User: A tryptophan sits in a loop of my target, acyl carrier protein from Enterobacterales. What would suit that surface in a nanobody?

Target: MVDKIEARIFELVAPYNGRSWLTFKKPILTGDSSLNHTMKMDEQEAMDLLDEIFTEFHLEHDALDFSTYFPGSKTQSKPLTINMLIESAKAGRWLY

Starting nanobody: QVQLQESGGGLVQPGGSLTLSCAASGYDFSRYNHGWFRQAPGKENEGVAAIRASDGTITYADSVKGRFTISRDNAKDTVYLRMNSLKPEDTAIYYCASGNGPVFSPKGTTYWGQGTQVTVSS

Predicted structure:
């Protein structure tokens, strides 16, 4: 039986999976893929996607500290993985 | 407001040539990546050619290398796609795209034109 929450999260993420300007290829997404490192989403795209997911799964929008994952000009950021979104949706609250 | 307007499409016989133009406005043209994509009926949108803003690197899809040439004119804020040796499989709606990130997203902050039809048929 397909996990409906997992399938829905991938469905919501898929329209944001973009192609490289250098290769025209896009990554194959798995639960270990991240919005910020694998998909390299810009901040506005990531905010839009997170808003959609958090709204649909009734997660508290302020629970996620966006700058942890998208710190602007800082040199490093924690990966925001699709598994983190799936597990939080299943729990009904942001877990990370 | 950002605008991308393609022109130059039409009907052409196999082996013929067309040049597409994409006039851009509403952003700092030289700081954005530019490219051409196409979509044939029943197929995925595919990349055709792109110019990366940061270093001027040009990328072509394997299916068009040697036949198509992308260029830009920063003084006119215009991107061109010169298409030679056209084949029936080049038939598609061609879209100009522009973005300032490392990827072009089908939903995100990549800007897209309305498209221009290219039909290659005898």

Advisor: Each trial tests a swap against the template, the best design so far, with residues numbered sequentially along each chain. None of these nanobodies has been made or assayed, so every structure and binding effect is a prediction.

User: What does p.Lys107Trp do in the nanobody's CDR3?

Advisor: Lys107 has no assignable partners, since the starting design lacks a reliable placement on the target. Predicted affinity is lower with the swap. The variant's placement is also uncertain, so contacts cannot explain why.

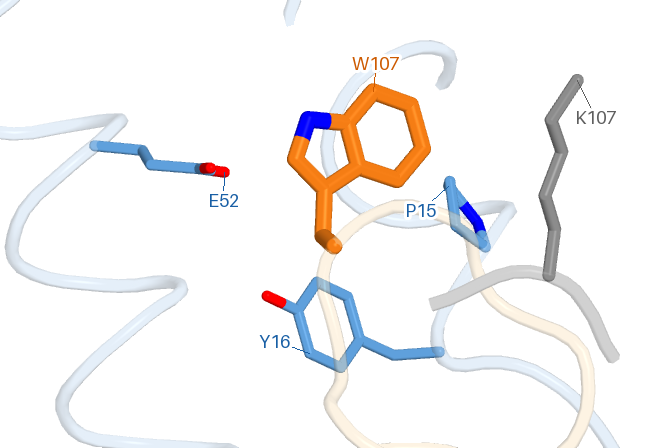
The p.Lys107Trp swap near target Pro15, Tyr16 and Glu52, old binder overlaid on the new pose, with the old side chain gray, the new one orange and target residues blue. Throughout, dashed lines are the polar contacts of just the one model drawn; the discussion ignores those that don't recur across predictions.

User: And p.Pro106Tyr, next door?

Advisor: Pro106 likewise has no known partners. Predicted affinity is essentially unchanged, and the template stays. The tyrosine finds no lasting contact with the target.

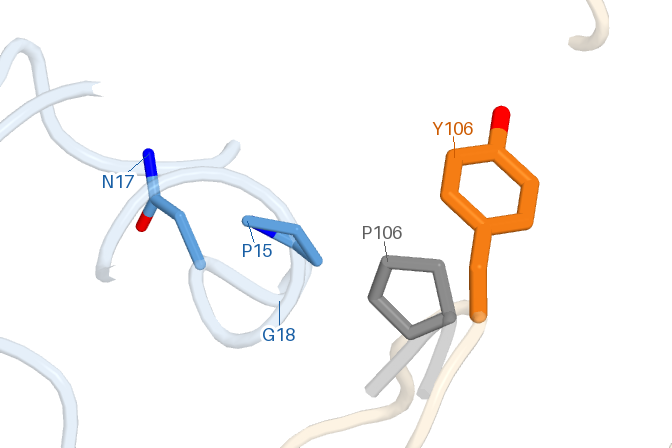
The p.Pro106Tyr swap with target Pro15, Asn17 and Gly18.

User: What about p.Phe104His?

Advisor: Phe104, also in CDR3, has no defined contacts either. The swap is predicted to stabilize the complex greatly, and this design becomes the template. His104 only grazes target Arg19, too little to explain the gain. A smaller, more polar ring may let CDR3 settle against the target.

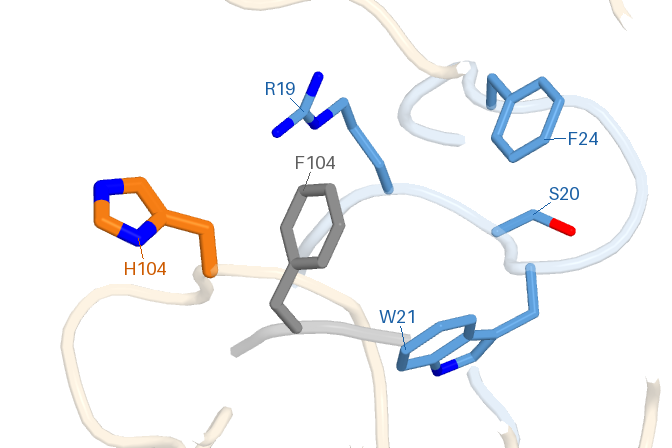
The p.Phe104His swap with target Arg19, Ser20, Trp21 and Phe24.

User: How does p.Lys107Trp fare on this template?

Advisor: Lys107 now rests against target Pro15 and Tyr16, forms a backbone-to-backbone hydrogen bond with Pro15, and makes a salt bridge with Glu52. Predicted affinity is far lower with tryptophan, and the nanobody loses its defined placement. The bulky, neutral ring cannot replace the salt bridge and may crowd the helix.

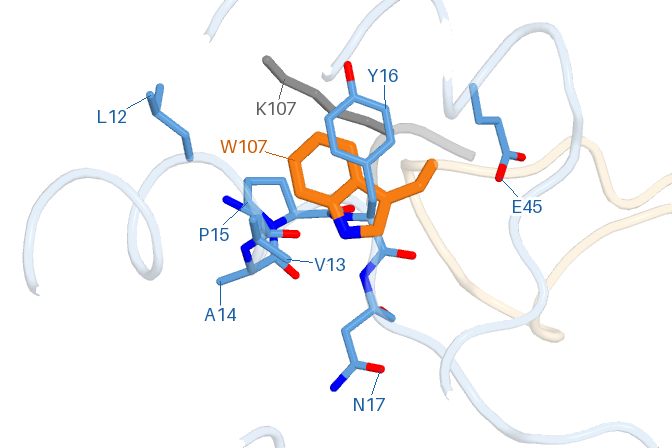
The p.Lys107Trp variant overlaid on the earlier pose, near target Pro15, Tyr16, Asn17 and Glu45.

User: What happens with p.Gly101Asn?

Advisor: Gly101 in CDR3 hydrogen-bonds through its backbone to target Trp21. The swap is predicted to destabilize the complex severely. Asn101 keeps no stable contact. Nanobody Ala50 gains packing against Trp21 and Arg52 leaves the like-charged target Lys40, but Thr109 loses its hydrogen bond to target Glu45. The loop probably needs glycine's small size or backbone freedom.

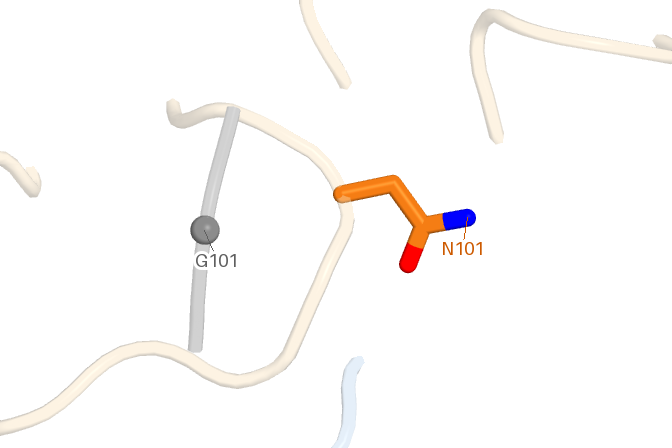
The p.Gly101Asn swap, old binder overlaid on the new pose, with no target residue near enough to draw.

User: And p.Gly101Lys?

Advisor: This replaces the same glycine bonded to target Trp21. Predicted affinity is much lower, and no dependable binding arrangement emerges. Acidic target residues lie nearby, but a positive charge apparently cannot make up for losing glycine.

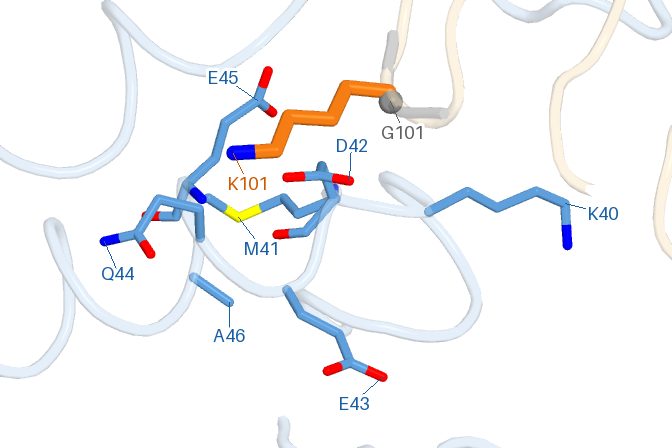
The p.Gly101Lys variant overlaid on the earlier pose, near target Lys40, Met41, Asp42 and Glu45.

User: What does p.Thr109Arg change?

Advisor: Thr109 in CDR3 makes a backbone hydrogen bond to target Glu45. Arginine is predicted to stabilize the complex and joins the template. It keeps that bond, lies against Gln44 and Glu45, and forms a salt bridge with Asp48. A long, positive side chain plausibly suits this acidic helix.

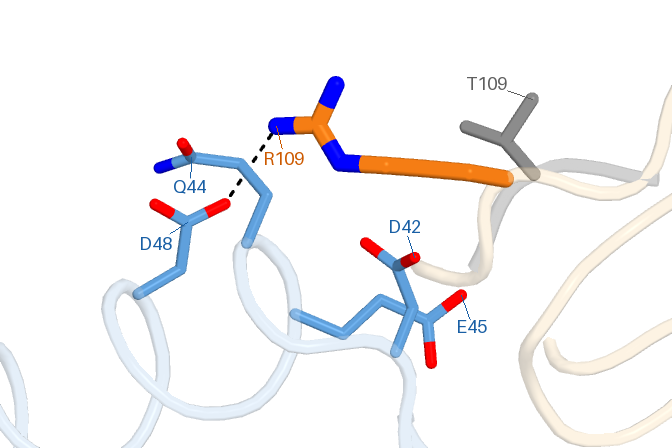
The p.Thr109Arg swap with target Asp42, Gln44, Glu45 and Asp48.

User: How about p.Ser105Arg?

Advisor: Ser105 in CDR3 nestles against target Tyr16 and Asn17. Predicted affinity is lower, so serine stays. Arg105 loses that packing and merely brushes Pro15, suggesting it is too long for the spot.

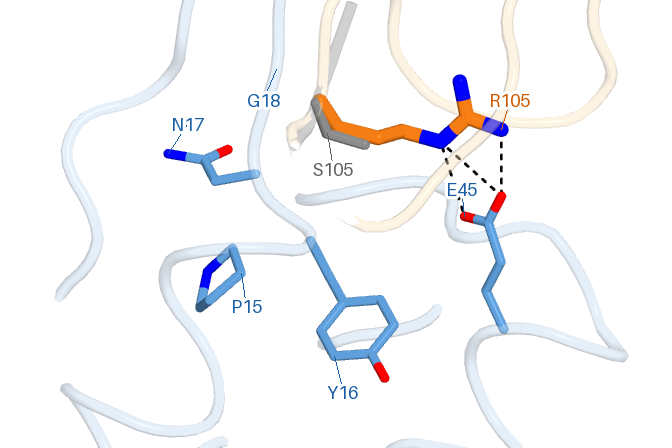
The p.Ser105Arg swap with target Pro15, Tyr16, Asn17 and Gly18.

User: What comes of p.Lys107Arg?

Advisor: Lys107 holds target Pro15, Tyr16 and Glu52. The swap is predicted to destabilize the complex. Arginine retains the packing, backbone bond and salt bridge, so the contacts leave the drop unexplained. Lysine's slimmer tip may simply fit better.

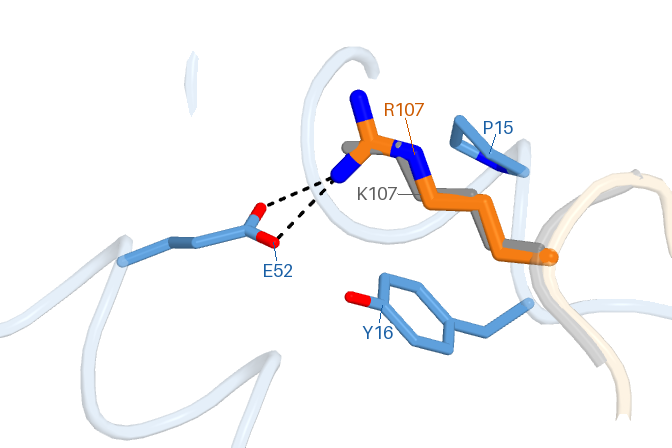
The p.Lys107Arg swap with target Pro15, Tyr16 and Glu52.

User: And p.Val103Thr?

Advisor: Val103 in CDR3 touches target Arg19 and Trp21, and its backbone hydrogen-bonds to that of Arg19. Predicted affinity is higher, making this the template. Thr103 keeps the bond and the Trp21 contact but no longer leans on Arg19. Elsewhere, nanobody His104 now packs against Arg19 and Ala50 against Trp21, while framework Phe37 and Asn45 lose their packing and hydrogen bond, respectively, with Arg19. Threonine preserves valine's shape and may suit the polar surroundings better.

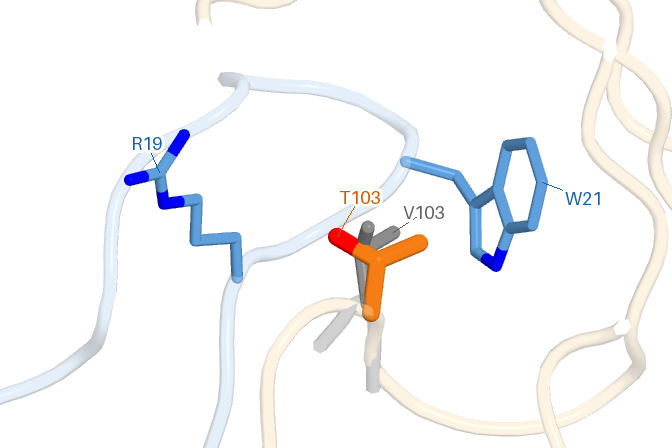
The p.Val103Thr swap with target Arg19 and Trp21.

User: What is the effect of p.Arg109Phe?

Advisor: In this template, Arg109 lies along target Gln44 and Glu45 with its backbone bond to Glu45, though the Asp48 salt bridge is no longer evident. Phenylalanine is predicted to destabilize the complex sharply, leaving its geometry uncertain. A rigid, nonpolar ring seems ill matched to this polar surface.

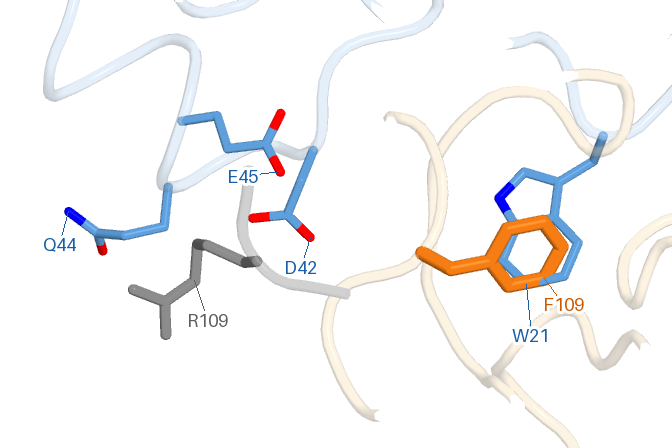
The p.Arg109Phe variant overlaid on the earlier pose, near target Trp21, Asp42, Gln44 and Glu45.

User: What about p.Gly101Arg?

Advisor: Gly101 still has its backbone bond to target Trp21. With arginine, predicted affinity is far lower and the nanobody has no settled position. As with asparagine and lysine, the likely problem is adding a side chain where glycine fits.

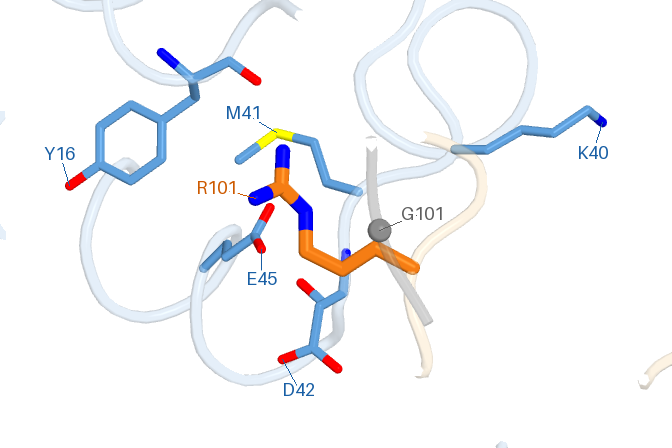
The p.Gly101Arg variant overlaid on the earlier pose, near target Tyr16, Lys40, Asp42 and Glu45.

User: How does p.Thr103Glu do?

Advisor: Thr103 sits against target Trp21 and pairs backbones with Arg19. The swap is predicted to destabilize the complex heavily, and no trustworthy placement remains. Valine and threonine are both compact and branched, so glutamate may be too long or too costly to bury, even near Arg19.

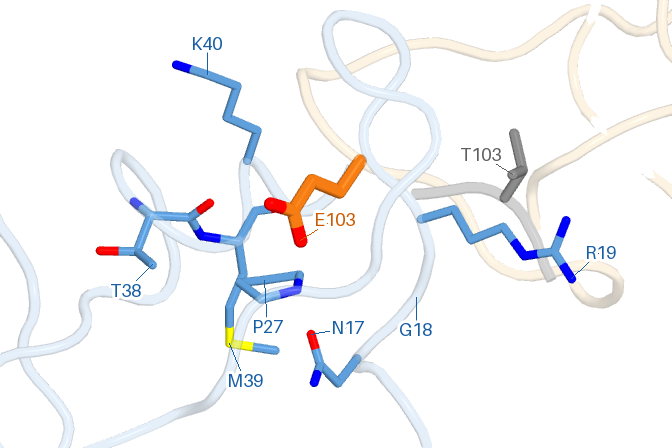
The p.Thr103Glu variant overlaid on the earlier pose, near target Asn17, Gly18, Arg19 and Lys40.

User: And p.Arg109Glu?

Advisor: This replaces the arginine lying against target Gln44 and Glu45. Predicted affinity is much lower, with no clear binding arrangement. Repulsion from target Asp42 and Glu45 is a likely cause.

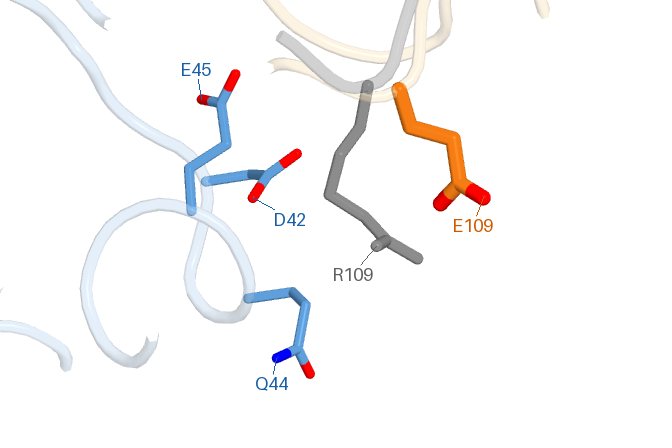
The p.Arg109Glu swap with target Asp42, Gln44 and Glu45.

User: What does p.Pro102Gly do?

Advisor: Pro102 in CDR3 rests on target Gly18. Glycine is predicted to destabilize the complex greatly, although it forms backbone-to-backbone hydrogen bonds with target Trp21 and Lys40. Those bonds apparently cannot offset the loss of proline's packing and the rigidity it lends the loop.

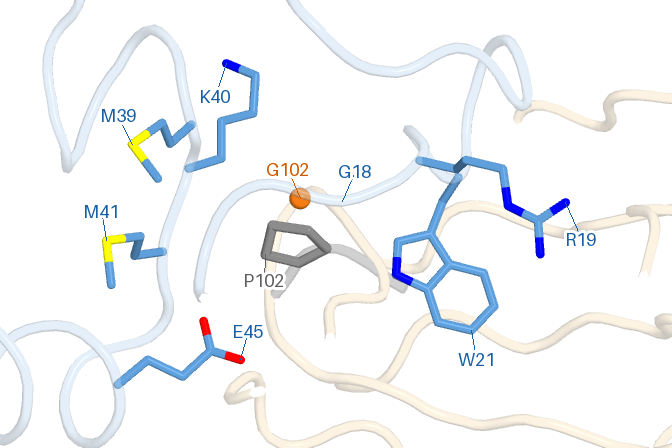
The p.Pro102Gly swap with target Gly18, Trp21 and Lys40.

User: What about p.Arg109Trp?

Advisor: Again the starting point is Arg109 against target Gln44 and Glu45. Predicted affinity is far lower, and the placement becomes unreliable. Like phenylalanine, tryptophan probably puts awkward aromatic bulk on an acidic surface.

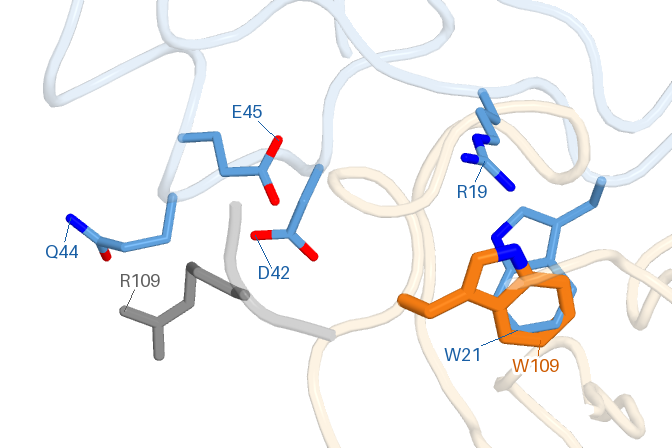
The p.Arg109Trp variant overlaid on the earlier pose, near target Trp21, Asp42, Gln44 and Glu45.

User: Which design is best overall?

Advisor: The one carrying p.Phe104His, p.Thr109Arg and p.Val103Thr. Its predicted affinity is far higher than the start's, and its interface is modelled with confidence.

Final nanobody: QVQLQESGGGLVQPGGSLTLSCAASGYDFSRYNHGWFRQAPGKENEGVAAIRASDGTITYADSVKGRFTISRDNAKDTVYLRMNSLKPEDTAIYYCASGNGPTHSPKGRTYWGQGTQVTVSS

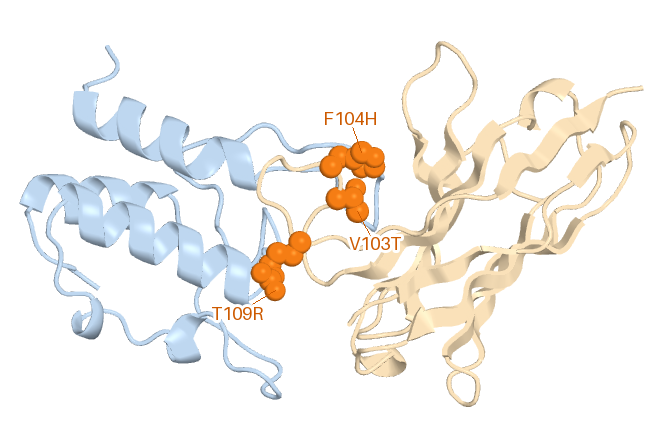
The whole final complex, target pale blue and nanobody pale orange, with side chains that differ from the start as orange spheres.

User: So what does this target want from a binder?

Advisor: The predictions favor surrounding target Trp21, here with nanobody Asn33, Phe37, Ala50 and Thr103, plus the Gly101 backbone. Target Leu22 meets CDR2 residues Arg52, Thr57 and Thr59, and target Phe24 meets Phe37, Ala50 and Thr59, though no trial varies these nanobody positions.

Along the target's loop, they favor a compact CDR3 that offers backbone hydrogen bonds: glycine at 101, rigid proline at 102, small branched threonine at 103, histidine over phenylalanine at 104, and small serine at 105. Against the helices they favor positive charge, with Lys107 reaching target Glu52 and Arg109 lying along Gln44 and Glu45.

They argue against replacing Gly101, loosening Pro102, placing glutamate at 103 or 109, and adding aromatic bulk at 107 or 109. Positive charge alone is not enough, since arginine at 101, 105 or 107 lowers predicted affinity.